# A nanobody interface with a nucleotidyl transferase domain from Gordonia rhizosphera

The starting design is a nanobody that rests CDR1 and CDR3 against its target, a polymerase nucleotidyl transferase domain-containing protein from Gordonia rhizosphera. Every structure here is predicted, and every change in binding comes from a model's assessment of those structures, not from measurement.

Target: MTRTNFCPATTIDGVDEAQMTVTADTTRLRGALATHADEVAEALSAAGVVHAHLFGSVARGDASADSDIDIYVVFSDTTPGRILMTTGGLTERLRRITNVRVDVVDETLGDPRVLETARKDLIPLESILT

Starting nanobody: EVQLVESGGGTVQPGGSLRLSCEVSGTFIEIYDTGWDRQAPGKQRELVATIKSDGSTEYADSVKGRFAISRDKDKNTVYLEMNNLKPEDTAVYYCDVKRKYVLKPGTERSWGQGTQVTVSS

Structure prediction before any mutation:
């Protein structure tokens, strides 16, 4: 299948339409969250999450078929032992709800290298769930 | 744990200037609304300035044109430039971070210890 190169004025006059779109995999992965928004919200509530953001390729809009859903969370209970167990349980529950790979990193115990990378992309999770 | 440490307060004469700094740790300032409140003795705490997550700013009418809020995400620091200070600006100034709850309306607010600004002749 070949793409024609005769695509005149629409790419010259401003924002390229391709630059305003997200990948199909981004739409699929955001949809996995949005389709199950009530179950995702319940899982977050049961884990004691008070703030949540999406990050990584799904937040940027450039996800591929192999991409994870990456979620940055803040828990109401910051006791380190509880954070470790709660993060693991939340991750597994979200994977079951969405049927895709989900990774959760928390503000308190998250790997600093992951957190610094995430910082560049953070968008509020509620923007996807509502 | 979010910690906020204000500095830069002091005593100045009317017409003077000060720059307040608020170093934040434990969270990222640019993804939330951050700002400054003040409280003079015997008065209610009042909003002074806000810089929102989208970068827009809001000011109390009493300080518009004299104060400027800004931030530096590399230093995770919020600033308040205060110019043409007046005796009525005398107060303890508090930095805050407002983090919107994901599952309910409202915000969680975290404050620092405050820094004293005194404007006297």
């Amino acid at each position: 299948m070949t793409r024609t190169n005769f695509c005149p004025a629409t790419t010259i006059d401003g924002v390229d339409e391709a630059q305003m779109t997200v990948t199909a995999d981004t739409t699929r992965l955001r949809g996995a969250l949005a389709t199950h928004a009530d179950e995702v919200a319940e899982a977050l509530s049961a884990a004691g999450v008070v703030h949540a953001h999406l990050f990584g390729s799904v937040a940027r809009g450039d996800a591929s078929a192999d991409s994870d859903i990456d979620i940055y969370v803040v828990f109401s209970d910051t006791t380190p032992g509880r954070i470790l167990m709660t993060t693991g349980g939340l991750t597994e529950r979200l994977r079951r709800i969405t049927n895709v790979r989900v990774d959760v990193v928390d503000e308190t115990l998250g790997d600093p290298r992951v957190l610094e990378t995430a910082r560049k992309d953070l968008i509020p999770l509620e923007s996807i769930l509502t | 744990e979010v910690q906020l440490v204000e500095s830069g307060g002091g005593t100045v004469q009317p017409g003077g200037s000060l720059r307040l700094s608020c170093e934040v740790s434990g969270t990222f300032i640019e993804i939330y609304d951050t700002g400054w409140d003040r409280q003079a003795p015997g008065k209610q705490r009042e909003l002074v300035a806000t810089i929102k997550s989208d970068g827009s700013t809001e000011y109390a009418d009493s300080v518009k044109g004299r104060f400027a809020i800004s931030r530096d995400k590399d230093k995770n620091t919020v600033y308040l430039e205060m110019n043409n200070l007046k005796p009525e600006d005398t107060a303890v100034y508090y930095c805050d971070v407002k983090r919107k709850y994901v599952l309910k309306p409202g915000t969680e607010r975290s404050w620092g210890q405050g820094t004293q600004v005194t404007v006297s002749s």

Residues are numbered sequentially along each chain, without an antibody numbering scheme. In CDR1, Phe28 lies against the target's Leu115, Arg119 and Leu122, Glu30 forms a salt bridge with Arg119, and Ile31 and Tyr32 meet target His53. Framework residues Lys73 and Asn76 also hydrogen-bond to Arg119. CDR3 follows the target strand containing Val50 and His51, and places Leu103 against the helix bearing Ala41, Leu44 and Ser45. Both loops reach target Glu107, through Thr27 and Arg99.

All swaps are in the nanobody. Each mutant is made from, and compared with, the best design so far, called the parent.

## Polar contacts at Arg119, His51 and Glu107

E30D likely disfavors complex formation by a wide margin. The parent's Glu30 lies along target Arg119 and pairs with its charge, whereas the mutant cannot be placed on the target with confidence. Aspartate keeps the charge but is one methylene shorter, which suggests that reach matters here.

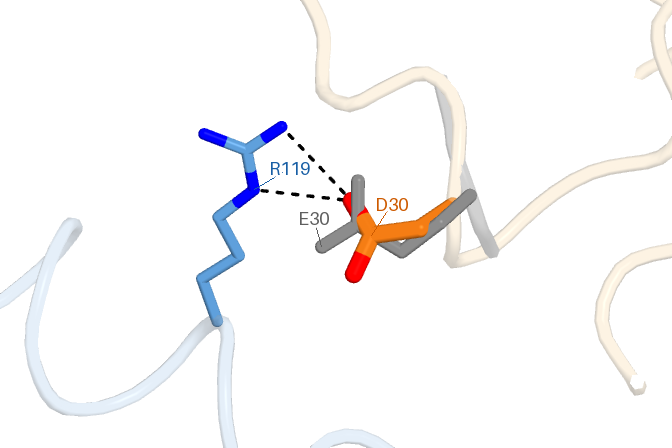
The E30D swap beside target Arg119, with the old side chain in gray, the new one in orange and target residues in blue. Each close-up shows one of several predicted models, with close polar atoms joined by dashes; a bond that most other predictions lack is treated as absent in the text.

With K100N installed, the nanobody is predicted to be a superior binder. This CDR3 position hydrogen-bonds through its backbone to target His51 both before and after the swap. Elsewhere, the nanobody's Glu1 gains a hydrogen bond to target Thr78, and Tyr101 loses contact with target Val50. These small changes do not clearly explain the gain. The mutant becomes the parent.

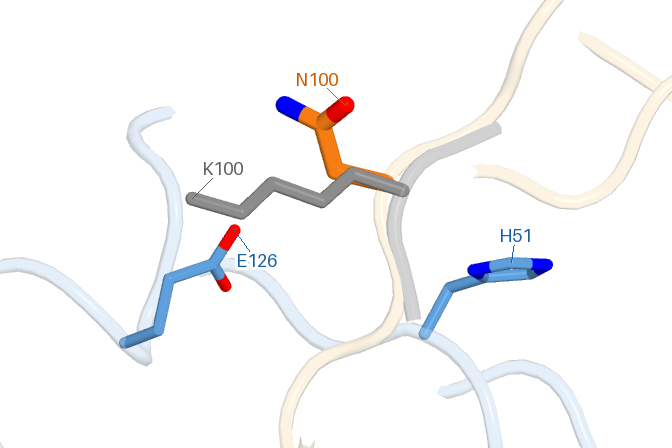
The K100N swap with target His51 and Glu126.

For T27A, computed affinity falls far below the parent's. Alanine lacks the hydroxyl with which Thr27, in CDR1, can hydrogen-bond to target Glu107. That bond may help seat the loop in this parent, but the mutant has no reliable pose in which to check.

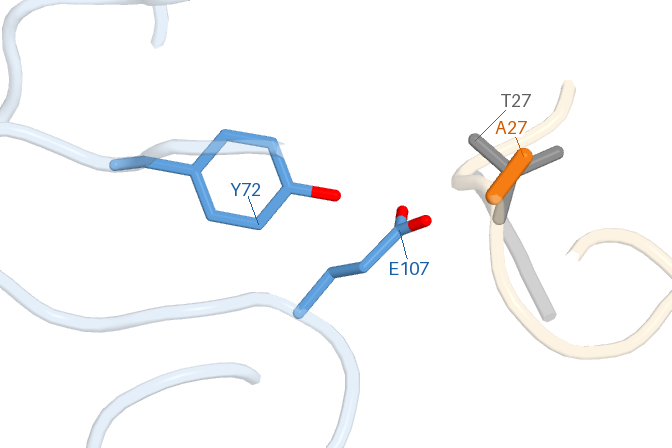
The T27A swap with target Tyr72 and Glu107.

## The CDR3 tip and the CDR1 patch

Following L103Y, modelled binding is greatly enhanced. Leu103 touches only the target's helical Ala41, Leu44 and Ser45. Tyr103 keeps these contacts, extends to Val49, His51 and Ala52, and hydrogen-bonds to the backbone of Glu126, while its own backbone bonds to Ser45. Neighboring contacts rearrange, with the nanobody's Tyr32 moving from His53 to His51 and Tyr101 from His51 to Val50. The ring probably fills the space between helix and strand more completely, with its hydroxyl finding a polar partner. This mutant is the new parent, carrying K100N/L103Y.

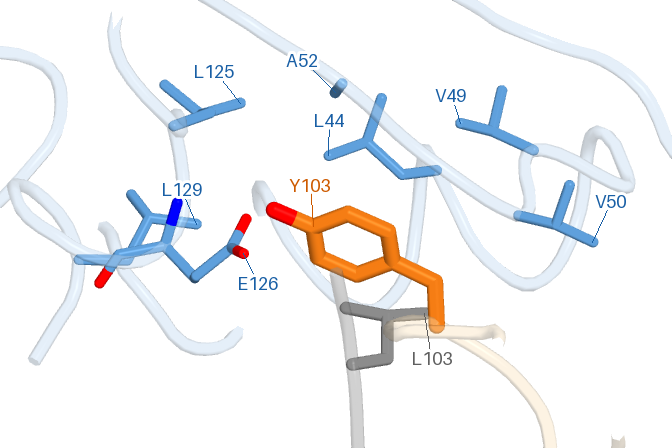
The L103Y swap among target Leu44, Val49, Ala52, Leu125 and Glu126.

With F28Q, predicted affinity drops sharply. The parent's Phe28 nestles among target Tyr72, Leu115, Arg119 and Leu122. Gln28 keeps only Arg119, to which it hydrogen-bonds, while Glu30 loses its salt bridge and Lys73 its backbone bond to that arginine. An amide seems a poor substitute for a ring on this largely nonpolar patch.

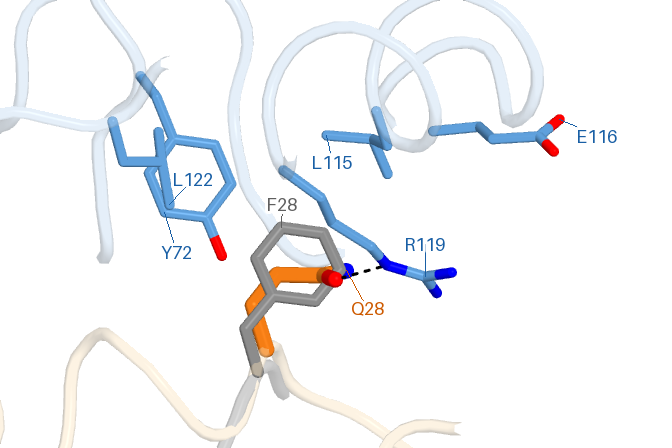
The F28Q swap with target Tyr72, Leu115, Arg119 and Leu122.

T27A/I31L/K104L likely leaves complex formation about unaffected. Ala27 only grazes target Glu107, and Leu31 meets His53 and Leu122 as isoleucine does. In CDR3, Leu104 adds target Ser45 and Gly48 to the lysine's contact with Val50, while Tyr103 trades side-chain contact with Ser45 for Leu129. Individual effects cannot be separated, but the Thr27 hydrogen bond is evidently dispensable in this setting. The parent stays.

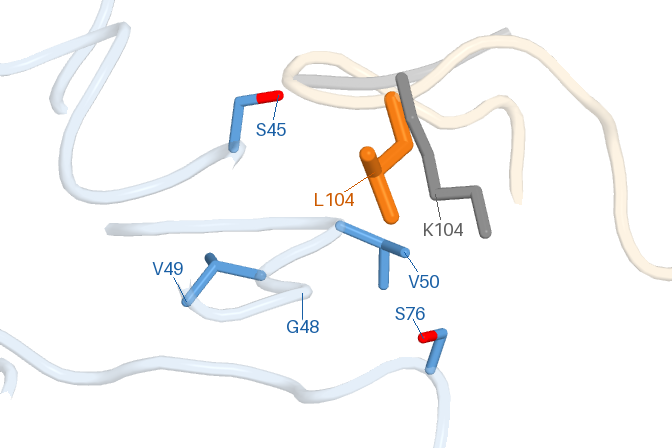
The K104L swap with target Ser45, Gly48 and Val50.

With G26S/F28Q/E30S installed, the nanobody is expected to be a far inferior binder. Ser26, like glycine, hardly reaches target Glu107. Gln28 again retains only Arg119, and Ser30 gives up the salt bridge. The framework's Lys73 and Asn76 also release Arg119, and a new hydrogen bond from Lys104 to target Ser76 does not compensate. F28Q alone is costly enough that the serines' share is unclear.

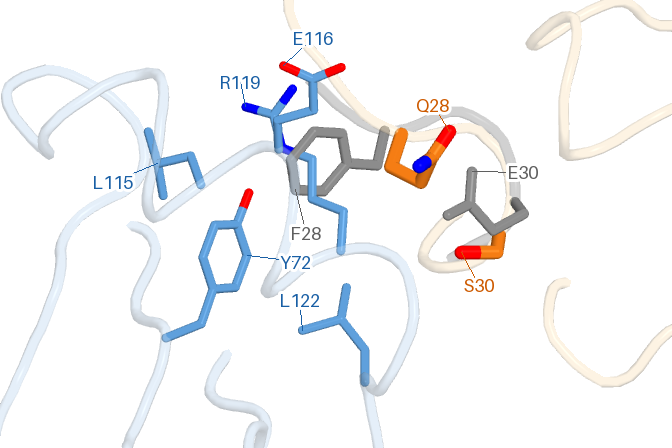
The F28Q and E30S swaps with target Tyr72, Leu115, Arg119 and Leu122.

## Loop positions around Glu107 and the His51 strand

For G26P, computed affinity stays close to the parent's. Proline rests against target Glu107, which glycine merely brushes at the start of CDR1. The added contact and more restricted backbone appear tolerated but bring no clear benefit, so the parent is kept.

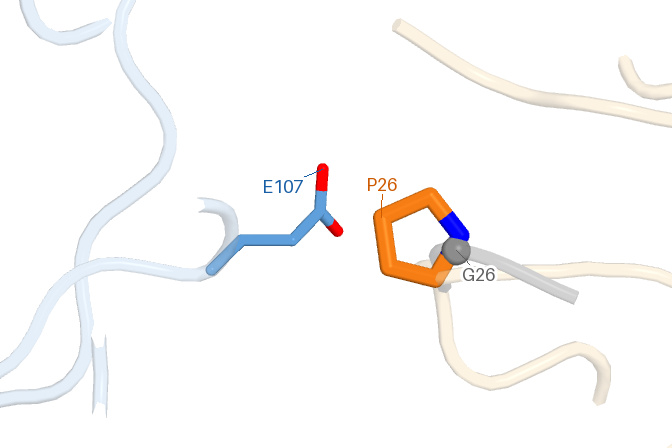
The G26P swap beside target Glu107.

Following N100Q, modelled binding is essentially unaltered. Glutamine preserves the backbone hydrogen bond to target His51. Because that bond uses the main chain, the length of the amide side chain probably matters little. Asn100 is retained.

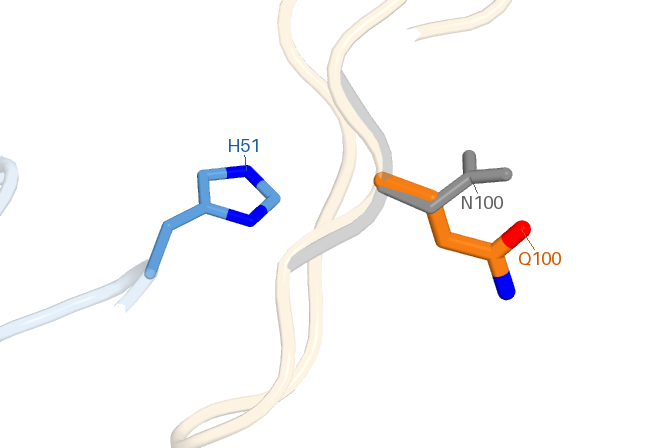
The N100Q swap beside target His51.

With Y32D, affinity is expected to decrease steeply. Tyr32, in CDR1, leans on target His51, but Asp32 finds no stable partner. The nanobody shifts, so that Phe28 leaves Leu115 and Arg119, and Glu30 no longer lies along Arg119. The ring may therefore brace CDR1 in a way that a short carboxylate cannot.

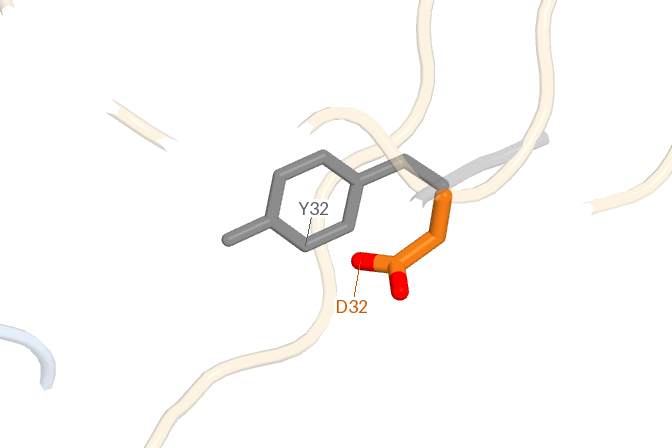
The Y32D swap, with the parent laid onto the new pose and no target residue close enough to be drawn.

T27N/I29A/V102L likely disfavors complex formation strongly. In the parent, Thr27 bonds to target Glu107, Ile29 scarcely meets Arg119, and Val102 pairs backbones with Val50 while touching Glu126. The mutant yields no dependable pose, and the loss cannot be assigned to any single swap.

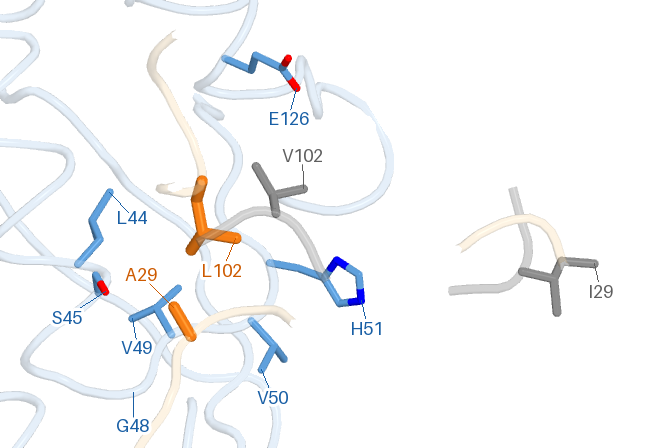
The V102L and I29A swaps, with target Val49, Val50, His51 and Glu126 among the residues drawn.

## The helix–strand pocket and the Arg119 cluster

With Y103R installed, the nanobody is predicted to be a much inferior binder. Tyr103 spans the target's helix and strand and bonds to the Glu126 backbone, whereas the arginine mutant has no trustworthy placement. A flexible, charged side chain plausibly suits a pocket lined by Ala41, Leu44, Val49 and Ala52 less well than either leucine or tyrosine.

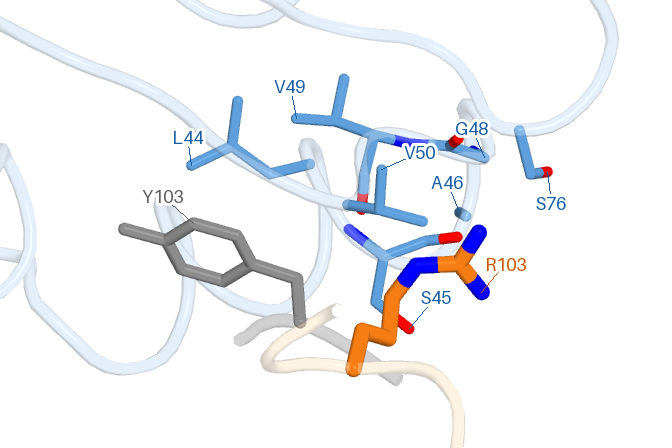
The Y103R swap, laid onto the parent's pose, with target Leu44, Ser45, Val49 and Val50.

For E30S, computed affinity is greatly diminished. Serine only skims target Arg119 and Leu122, the salt bridge disappears, and the nanobody's Lys73 and Asn76 lose their hydrogen bonds to Arg119. Together with E30D, this suggests that glutamate's length and charge hold the arginine where the framework can engage it.

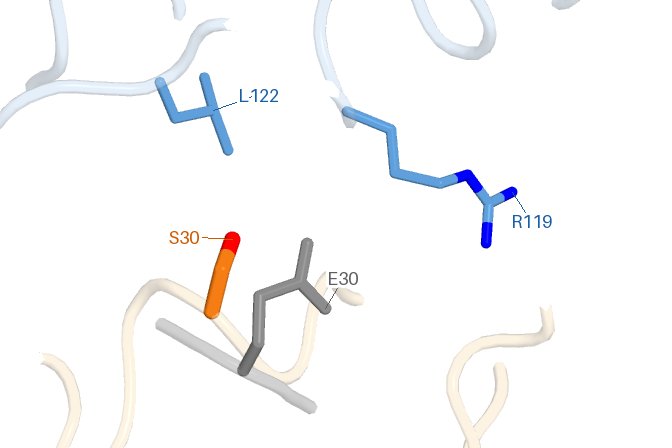
The E30S swap with target Arg119 and Leu122.

Following T27A/R99Y/N100T, modelled binding is reduced. Ala27 gives up the hydrogen bond to target Glu107, and Tyr99 loses the arginine's salt bridge to that residue, lying instead on Val50 and His51. Thr100 keeps the backbone bond to His51. The nanobody's Tyr32 picks up a hydrogen bond to Glu107, and Ile31 reaches target Tyr72. Leaving Glu107 without its charged partner may be the cost, though no mutant isolates R99Y.

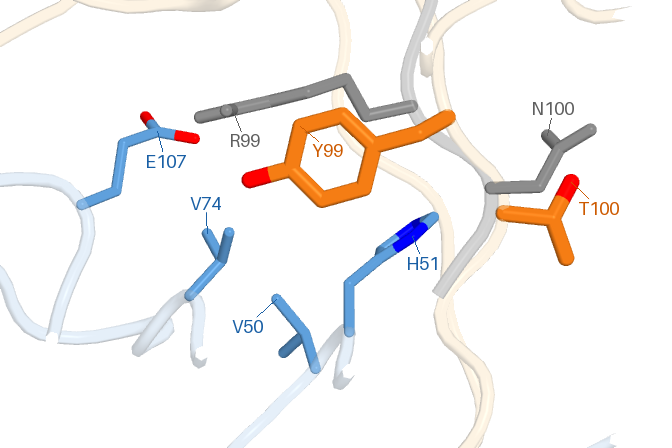
The R99Y and N100T swaps with target Val50, His51, Val74 and Glu107.

With V102S, predicted affinity decreases. Backbone pairing with target Val50 survives, and serine hydrogen-bonds to Glu126 where valine makes a nonpolar contact. The new bond seems not to repay the loss of a branched side chain that also favors an extended backbone.

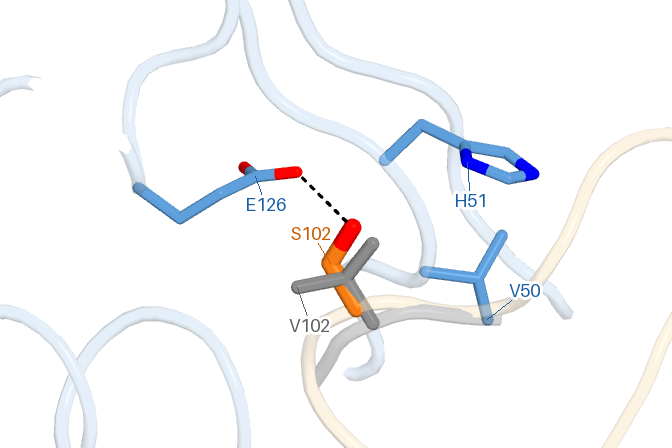
The V102S swap with target Val50, His51 and Glu126.

## CDR1 against Arg119, Leu122 and His53

I29R likely disfavors complex formation markedly. Ile29 has only glancing contact with target Arg119, and the mutant cannot be positioned with any certainty, so the contacts do not explain the result. Isoleucine may support the loop's shape, or the added positive charge may be unwelcome near Arg119.

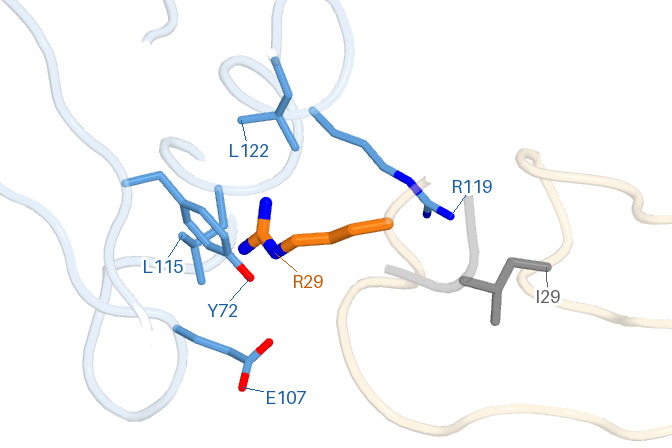
The I29R swap, laid onto the parent's pose, with target Tyr72, Leu115, Arg119 and Leu122.

With G26P/T27A/I31L installed, the nanobody is predicted to be a superior binder. Pro26 settles against target Glu107, Ala27 loses the hydrogen bond to it, and Leu31 keeps the contacts with His53 and Leu122. G26P alone is neutral, as is T27A/I31L alongside K104L, so the gain may depend on the combination. The contacts do not account for it, although a better-shaped CDR1 is one possibility. This mutant becomes the parent.

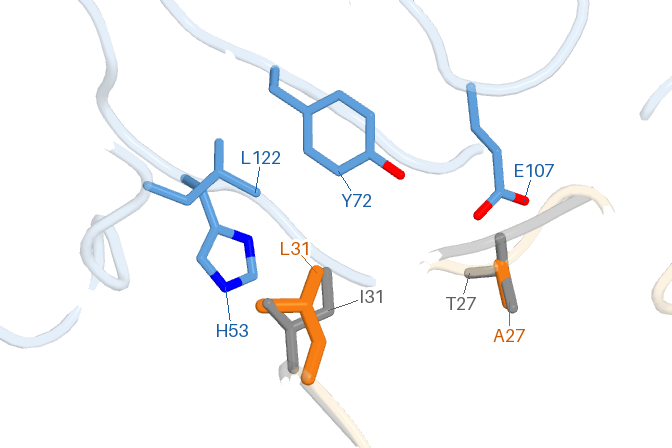
The I31L and T27A swaps with target His53, Tyr72, Glu107 and Leu122.

For L31R, computed affinity lies far below the parent's. Arginine still touches target Leu122 but replaces leucine's close fit against His53 with a hydrogen bond. Since isoleucine and leucine both serve here, the site appears to prefer a compact nonpolar group to a long charged one.

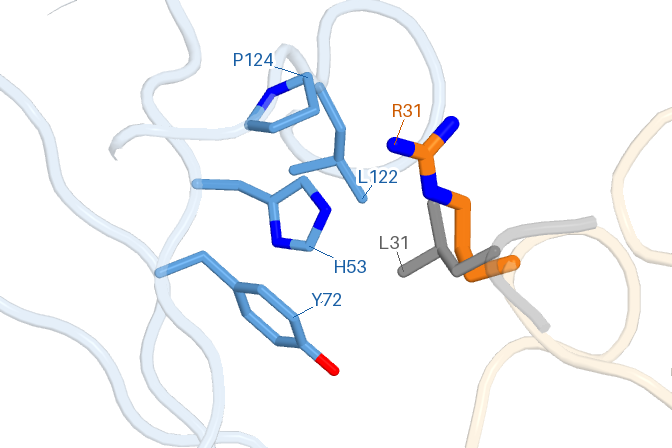
The L31R swap with target His53, Tyr72, Leu122 and Pro124.

## The interface as a whole

The best design carries G26P/T27A/I31L/K100N/L103Y. Its interface is modelled with confidence, and its predicted binding is far better than that of the starting nanobody.

Final nanobody: EVQLVESGGGTVQPGGSLRLSCEVSPAFIELYDTGWDRQAPGKQRELVATIKSDGSTEYADSVKGRFAISRDKDKNTVYLEMNNLKPEDTAVYYCDVKRNYVYKPGTERSWGQGTQVTVSS

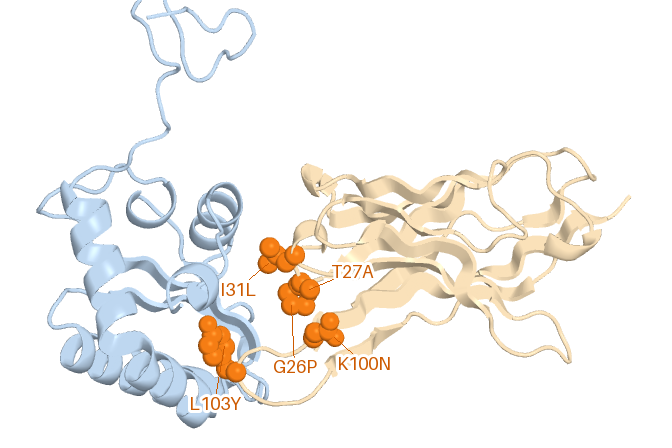
The final complex, with the target in pale blue, the nanobody in pale orange and the side chains that differ from the start as orange spheres.

The predictions favor a binder with an aromatic anchor in each of the contacting loops. In CDR3, tyrosine at position 103 fills the pocket between the target's Ala41–Ser45 helix and Val50–Ala52 strand, and bonds to Glu126. Valine at 102 and a neutral amide at 100 accompany the backbone bonds to that strand. Arg99 pairs with target Glu107 and is provisionally worth keeping.

In CDR1, the predictions favor phenylalanine at 28 on the target's Tyr72, Leu115 and Leu122, and full-length glutamate at 30 to hold Arg119 alongside the framework. They also favor isoleucine at 29, a branched nonpolar residue at 31 and tyrosine at 32. Pro26 and Ala27 show a predicted benefit only together with Leu31.

The models disfavor shortening Glu30, replacing the rings at 28 or 32 with small polar groups, and placing arginine at 29, 31 or 103. At positions 28, 31 and 102, a new hydrogen bond does not make up for the nonpolar contact it replaces.